Scientist: The target is a component of the glycine reductase complex from Halobacteroidaceae, possibly a single domain: MAQYLIVTDNPLVKENVELDINYCESLDEVMITTRDLVHSRYKLITHPLSGSVKPVQSPYKSIILQKIKNNKLNYKSLRIIESAITKVEQFKKNYTDRDYPKEVLKDYQTIDFSLLQSGLEKI

The starting design is an 87-residue minibinder: SILLLIQFLLDIIEAVKSSGDNEDFFDRFIKEVEKLIKAAEDSGKDDDKLSEILEKLKKIFSQFVQYVDNKLAKAFKRIFKYRLKQL

Backbone model:
């Protein structure tokens, strides 16, 4: 039986999605939690840096993972998440984060949730 | 910076393209935005060229959001307006 898990720092996703949620308080926590889950025999369903608004452009990130039934480490997923963590660290060094008004943060939440729903329709 | 705003537009166009079977239609917007990225990289600190790039960016954004569902379009418009004010 395929079992999906969402790792997210988006409260709109937490409040509105019925799949299992690992809720995080930051982008860093989303990335580290995802890496730990890949080591715990999950594979990435969505790419952390492509097909969505990238971390430097949005404060919110949602990632879909699937538990692997054969309990083997998925090396493709591990390579992808390690590369994404490195790129997020480089983005942080090269760009200054900005405090967003609450209404702009809600707009980013809406965008992340809408893109996640599109990803869920493909599974 | 203006380059980050251009990159934001590219990111949202690519995200919308990947969310459906919108194959070639959105590719023309992507190509236009990629031209603006190169123009911005090549312009250096030339304010006249950067102002021209910004006006083209606004036009492309206006056209793009007409093909996005209303809820996403409203969110994109508010973020874009906010980020324009921060330049």
């Amino acid at each position: 039986m395929a079992q999906y898990l969402i790792v997210t720092d988006n409260p709109l996703v937490k409040e509105n999605v019925e799949l299992d949620i690992n809720y995080c308080e930051s982008l860093d926590e989303v990335m580290i939690t995802t890496r730990d889950l890949v080591h715990s025999r999950y594979k990435l369903i969505t790419h952390p840096l492509s097909g969505s608004v990238k971390p430097v452009q949005s404060p919110y990130k949602s990632i879909i993972l699937q538990k692997i039934k054969n309990n083997k480490l998925n090396y493709k997923s591990l390579r992808i998440i390690e590369s994404a963590i490195t790129k997020v660290e480089q983005f942080k060094k090269n760009y200054t984060d900005r405090d967003y008004p609450k209404e702009v943060l809600k707009d980013y939440q809406t965008i992340d949730f809408s893109l996640l729903q599109s990803g869920l329709e493909k599974i | 910076s203006i380059l980050l705003l251009i990159q934001f537009l590219l990111d949202i166009i690519e995200a919308v393209k990947s969310s459906g079977d919108n194959e070639d239609f959105f590719d023309r917007f992507i190509k236009e935005v990629e031209k603006l990225i190169k123009a911005a990289e090549d312009s250096g600190k030339d304010d006249d060229k950067l102002s021209e790039i910004l006006e083209k960016l606004k036009k492309i954004f206006s056209q793009f959001v007409q093909y996005v569902d209303n809820k996403l379009a409203k969110a994109f418009k508010r973020i874009f307006k906010y980020r324009l004010k921060q330049l």

Where do they meet?

Colleague: Binder helix 1 runs along the target loop around S52 to Q57 and reaches target L115 and K122. Binder helix 4 lies against the target helix bearing V104, D107, Y108 and I111, and against the adjoining Y100 and P101. All structures and binding changes here are model predictions, not experimental observations. Each step edits the best binder so far, which we call the template.

Scientist: Take Q7->A, D11->E and E14->Q. Q7 grazes target Q57, while both acids form salt bridges with target K54.

Colleague: The step is predicted to be damaging. A7 packs against K54 and Q14 against target G51, but both salt bridges disappear, which may contribute.

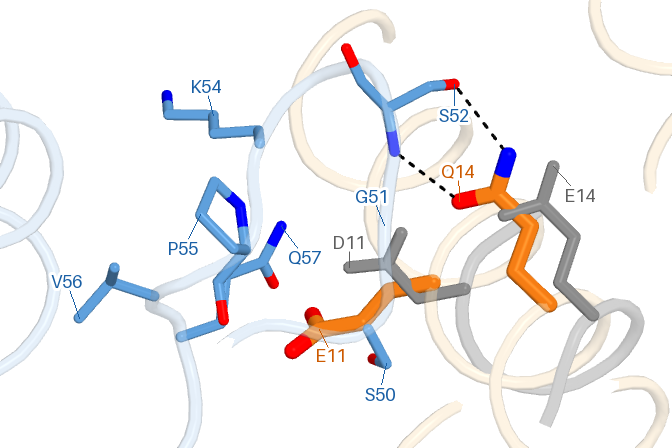
D11->E and E14->Q near target K54 and Q57, with old side chains gray, new ones orange and target residues blue. Dashes in these pictures mark polar contacts in a single prediction; only those that persist from model to model count as bonds in the text.

Scientist: What about S18->R, R78->L and Q86->E? The S18 backbone hydrogen-bonds to target K122, R78 forms a salt bridge with target D107, and Q86 skims target R98.

Colleague: A large predicted loss, with no reliable placement of the binder. Leucine cannot pair with D107's charge, which is one possible cause.

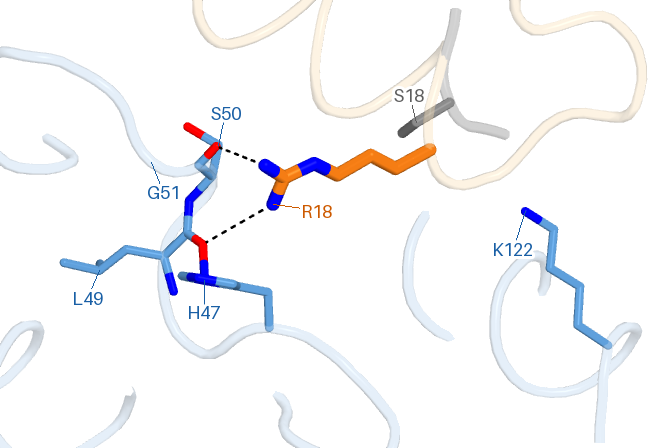
S18->R beside target S50, G51 and K122.

Scientist: And F8->W, S18->E and A75->V? F8 rests on target Q57, S18 bonds to target K122, and A75 sits against target D107 and I111.

Colleague: These are expected to reduce affinity. W8 only brushes the target. E18 adds a hydrogen bond to the target's G51 backbone, and V75 reaches target T110 as binder K71 loses it. The larger side chains may fit less comfortably.

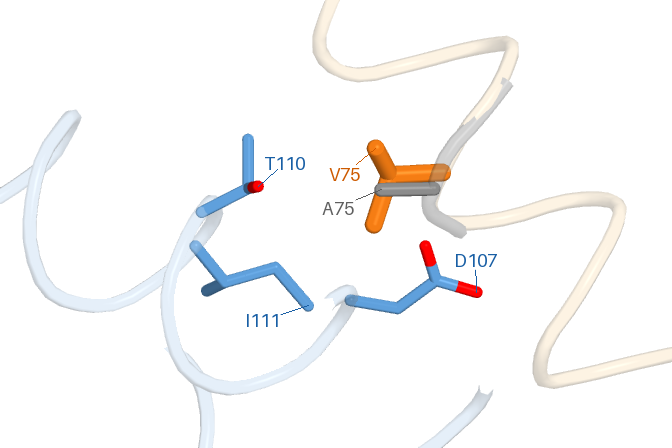
A75->V among target D107, T110 and I111.

Scientist: Next come E14->T, S19->P and R78->I. E14 pairs with target K54, R78 with target D107, and S19 lies lightly against target S118 and K122.

Colleague: The predicted effect is strongly negative, and the binding mode is uncertain. Neither salt bridge can survive, and proline could distort the end of helix 1.

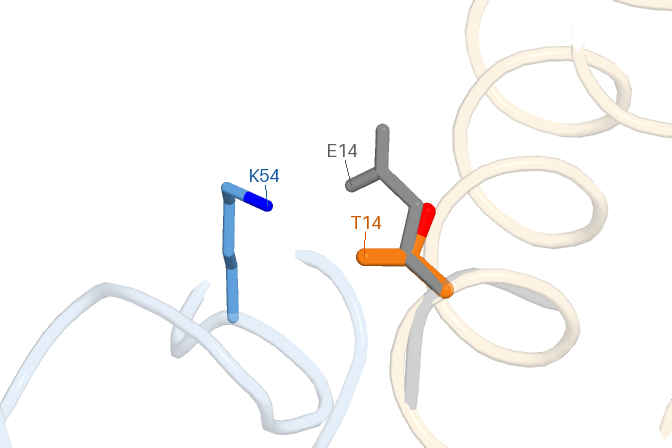
E14->T near target K54, with the variant overlaid on the template's pose.

Scientist: How about E14->F, A15->T and K71->R? E14 pairs with target K54, A15 nestles against target S52 and L115, and K71 leans on target T110.

Colleague: That is predicted to destabilize the complex greatly. F14 trades the salt bridge for packing on target G51 and V53, R71 keeps T110, and T15 makes only faint contact. Threonine's branch may be awkward where alanine fits closely.

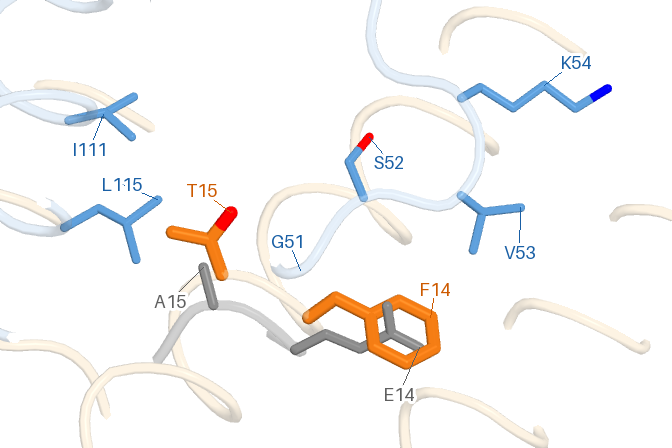
A15->T and E14->F near target G51, S52, V53, K54 and L115.

Scientist: Now K71->T, I79->Y and Q86->W. On the target, K71 touches T110, I79 packs against D107, Y108 and I111, and Q86 grazes R98.

Colleague: Affinity is expected to fall sharply. The binder adopts a different pose, with Y79 hydrogen-bonding to D107 but leaving Y108, and T71 and W86 making little contact. Tyrosine may be too large for the isoleucine's place.

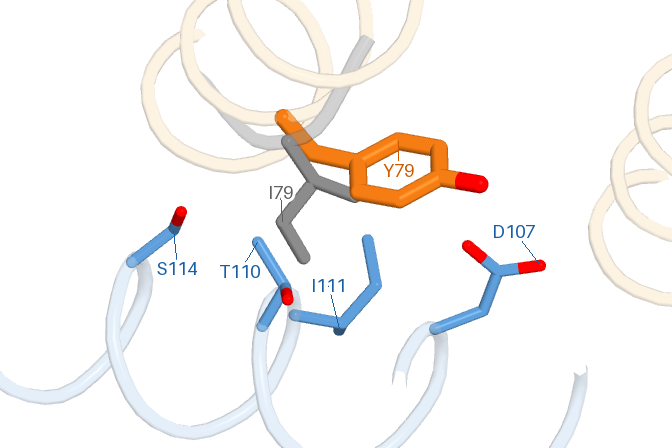
I79->Y near target D107, T110 and I111, with the old binder overlaid on the new pose.

Scientist: Consider Q7->A, S19->L and A75->S. Q7 skims target Q57, S19 skims target S118 and K122, and A75 lies on target D107 and I111.

Colleague: They are predicted to be very damaging. Yet A7 packs against target K54, L19 finds target L115, and S75 hydrogen-bonds to D107. These contacts do not explain the result.

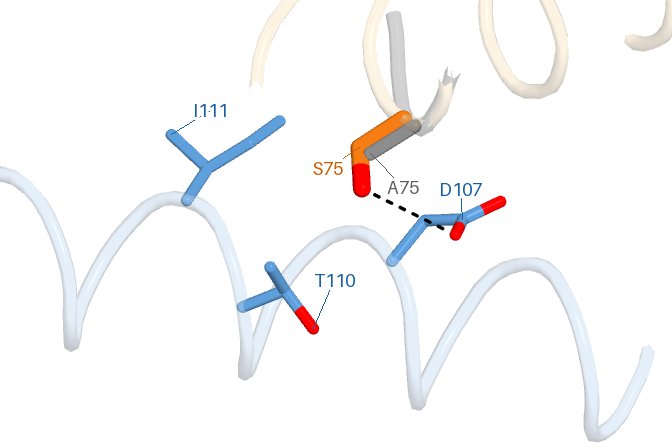
A75->S beside target D107, T110 and I111.

Scientist: What of L4->V, F8->L and F76->L? L4 touches target Y95 and makes a backbone hydrogen bond to target Q57. F8 rests on Q57, and F76 on target I111.

Colleague: A predicted loss. L76 still meets I111, but V4 and L8 scarcely reach the target. Smaller side chains probably leave the interface less well filled.

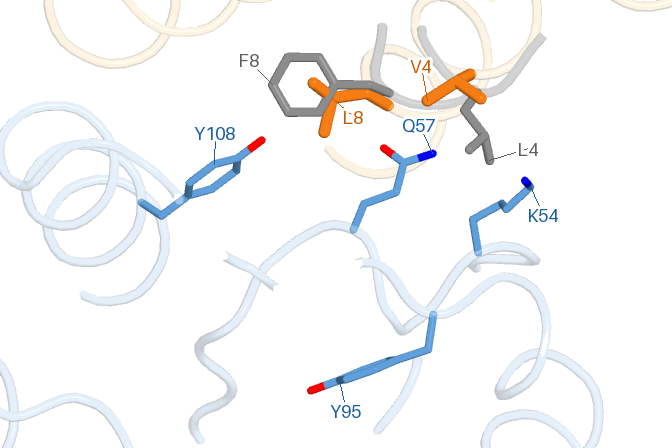
F8->L and L4->V near target Q57, Y95 and Y108.

Scientist: Then D11->E, E14->Q and Y82->W. The acids pair with target K54, and Y82 lies against target Y100, P101 and V104.

Colleague: This is predicted to be advantageous, and all three edits enter the template. E11 makes only light contact and Q14 nothing lasting, while W82 keeps tyrosine's partners. The first step shares the edits at 11 and 14, so the broader ring on this nonpolar patch is a plausible cause, though that step also has Q7->A. The K54 salt bridges appear dispensable.

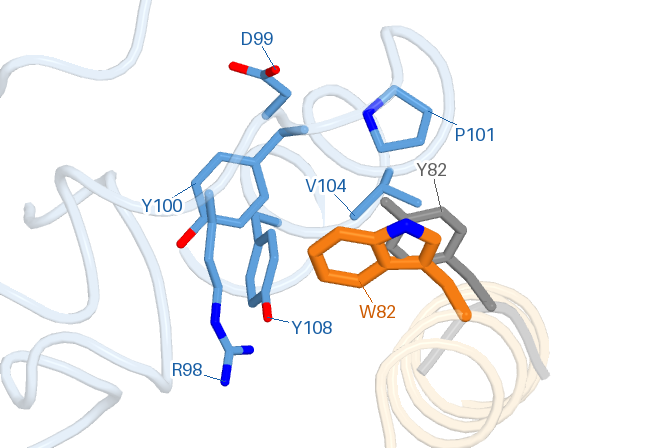
Y82->W against target Y100, P101 and V104.

Scientist: From that template, take K71->G, R78->Y and I79->M. K71 touches target T110, R78 touches target E103 and pairs with D107, and I79 packs against target D107 and Y108.

Colleague: The complex is predicted to be heavily destabilized, and no dependable pose emerges. Losing the charge pair could matter, as could glycine loosening helix 4.

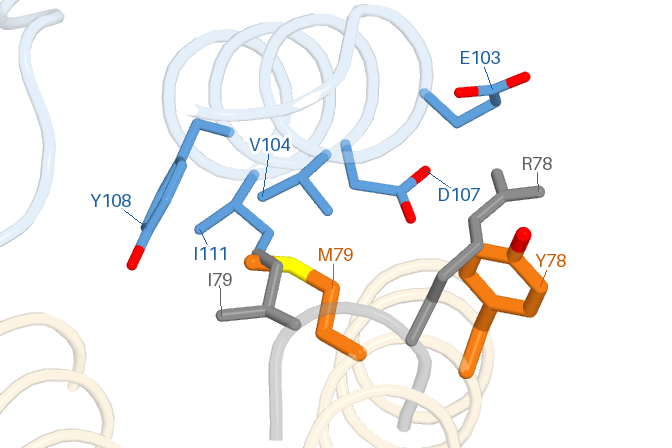
I79->M and R78->Y near target E103, D107 and Y108.

Scientist: And E11->Q, R78->N and W82->I? E11 brushes target S52, K54 and Q57, R78 pairs with target D107, and W82 covers target Y100, P101 and V104.

Colleague: The predicted loss is large, with the binder's position unresolved. Asparagine is polar but lacks arginine's reach and charge, and isoleucine probably covers less than tryptophan.

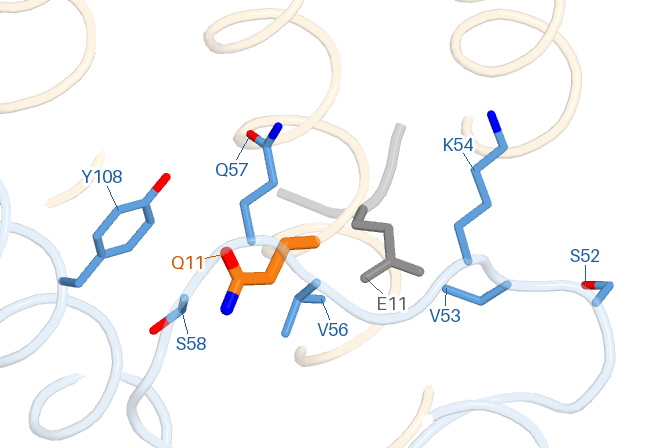
E11->Q near target S52, K54 and Q57.

Scientist: What happens with L72->F, A75->S and R83->S? L72 meets target I111, A75 meets target D107 and I111, and R83 sits near the like charge of target R98.

Colleague: The predicted effect is negative. F72 extends to target S114 and L115, and S75 hydrogen-bonds to D107, but S83 only grazes target Y108 and binder K71 leaves target T110. Both steps with S75 are predicted losses, so a hydroxyl beside I111 may be unwelcome.

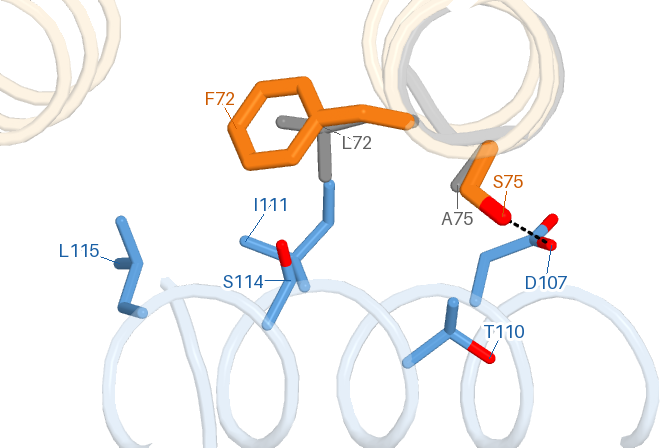
A75->S and L72->F along target D107, I111, S114 and L115.

Scientist: Next, L4->M, Q7->A and R83->F. L4 and Q7 both skim target Q57, L4 also skims target N94, and R83 lies near target R98.

Colleague: They are predicted to be tolerated, with little net change, so the template stays. A7 packs against target P55 and Q57, while M4 and F83 touch lightly. Binder E11 gains hydrogen bonds to the target loop's backbone, but binder A15 and S18 lose their hold on target L115 and K122. Those changes may cancel.

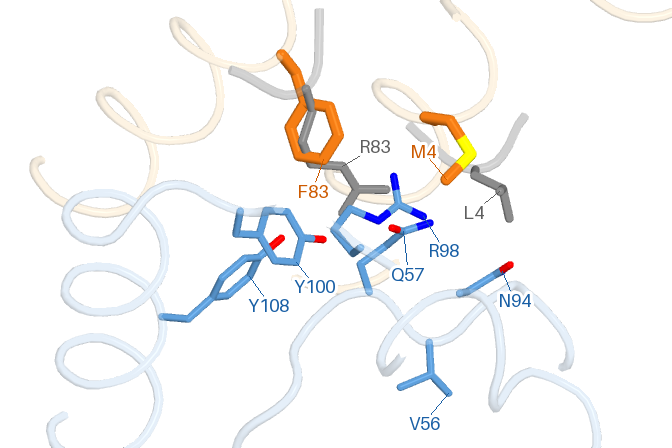
R83->F and L4->M near target Q57, R98, Y100 and Y108.

Scientist: How do F8->I, A15->K and A75->M fare? F8 brushes target Q57 and Y108, A15 touches target L115, and A75 lies against target D107 and I111.

Colleague: They are expected to reduce affinity severely, and the modelled placement is unreliable. Long side chains replacing two close-fitting alanines could hold the surfaces apart.

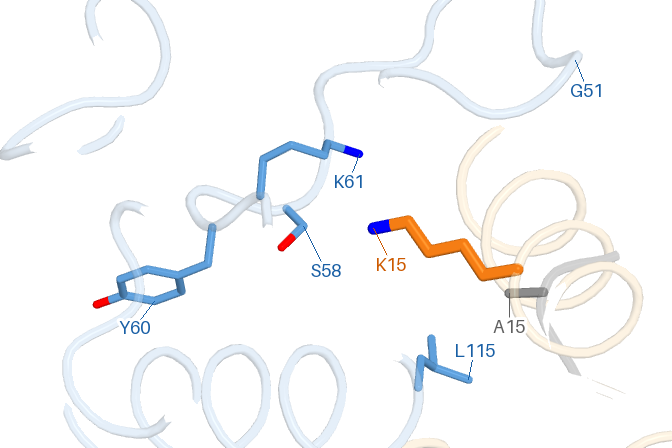
A15->K near target G51, S58 and L115.

Scientist: Take K71->A, R78->Y and R83->F. K71 leans on target T110, R78 touches target E103 and pairs with D107, and R83 neighbors target R98.

Colleague: A large predicted loss. A71 has no lasting contact and F83 only faint ones. Y78 packs against target E103, V104 and D107, but forms no salt bridge. Since R83->F also appears in a neutral step, suspicion falls on 71 and 78.

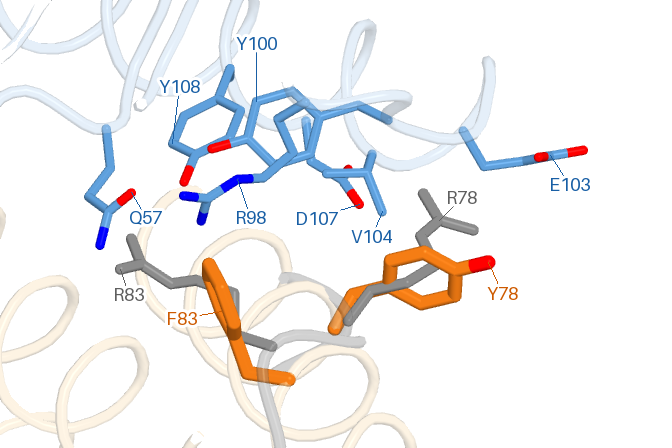
R83->F and R78->Y near target R98, E103, V104 and D107.

Scientist: What about I12->A, E34->D and L72->M? I12 and E34 have no persistent target contact, while L72 meets target I111.

Colleague: This is expected to enhance affinity, and all three edits join the template. A12 and D34 stay out of contact, while M72 spans target I111, S114 and L115. Binder Q7 gains target P55, and E11 bonds to the backbone of target Q57 and S58, though binder A15, S18 and K71 lose contacts. Flexible methionine may suit this surface, but F72 reaches the same residues in a losing step, and the other edits could act indirectly.

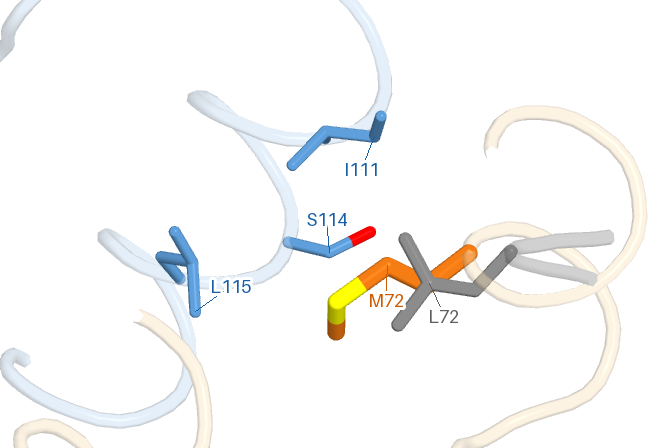
L72->M against target I111, S114 and L115.

Scientist: From there, Q7->I, R78->V and I79->M. Q7 rests on target P55, R78 pairs with target D107, and I79 packs against D107 and target Y108.

Colleague: The step is predicted to be highly damaging, leaving no trustworthy pose. Valine cannot make the salt bridge, which again is a likely contributor.

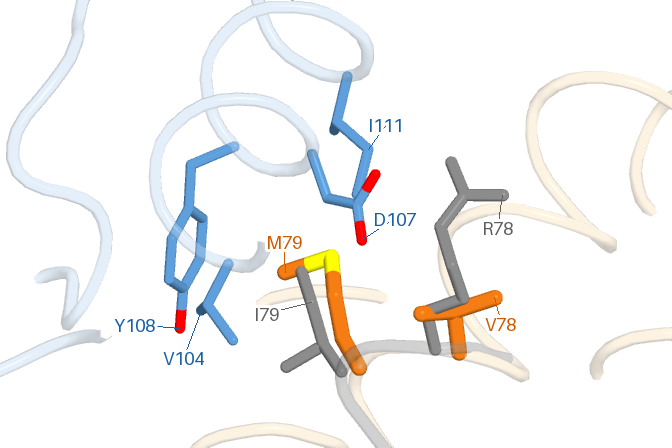
I79->M and R78->V near target D107, Y108 and I111.

Scientist: And Q14->T, K71->E and F76->R? Q14 now hydrogen-bonds to target S52 and touches V53, K71 grazes target T110, and F76 rests on target I111.

Colleague: The predicted effect is strongly negative, and the arrangement cannot be pinned down. Arginine would put a charge against nonpolar I111, and threonine may fall short of S52.

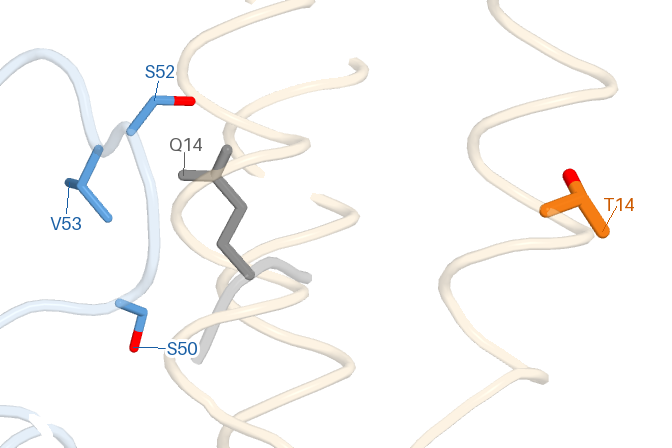
Q14->T near target S50, S52 and V53, with the variant overlaid on the template's pose.

Scientist: Which design comes out best?

Colleague: The one carrying D11->E, I12->A, E14->Q, E34->D, L72->M and Y82->W, with a confidently modelled interface and a large predicted gain over the start: SILLLIQFLLEAIQAVKSSGDNEDFFDRFIKEVDKLIKAAEDSGKDDDKLSEILEKLKKIFSQFVQYVDNKMAKAFKRIFKWRLKQL

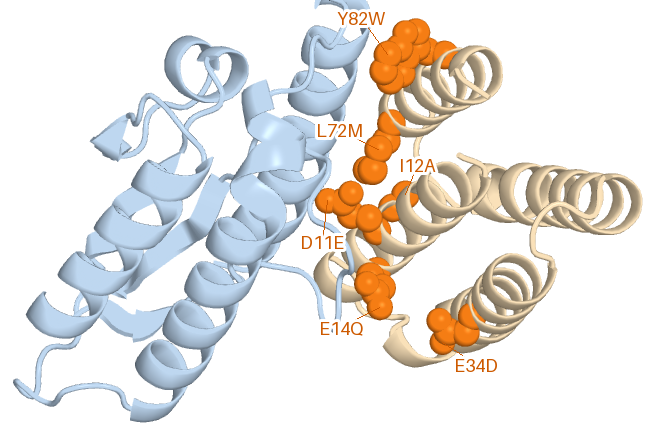
The final complex, with the target pale blue, the binder pale orange and side chains that differ from the start as orange spheres.

Scientist: So what does this target want from a binder?

Colleague: The predictions favor a nonpolar face on binder helix 4: methionine at 72 across target I111 and L115, alanine at 75, phenylalanine at 76 on I111, isoleucine at 79 against target Y108, and tryptophan at 82 over target Y100, P101 and V104. They also favor arginine at 78 opposite target D107, since every step replacing it is a large predicted loss. Steps replacing K71 fare as poorly, although its light final contact does not explain why.

On helix 1, the favored design has F8 against target Y108 and polar partners for the target loop: E11 for the Q57 and S58 backbone, and Q14 for S52. Binder D21 pairs with target K122, and binder R83 hydrogen-bonds to target Q57, Y100 and Y108, though it seems replaceable.

Because edits always come in groups, individual preferences remain inferences. The predictions argue against losing the D107 salt bridge, enlarging the alanines at 15 and 75, replacing I79, or putting polar groups against target I111.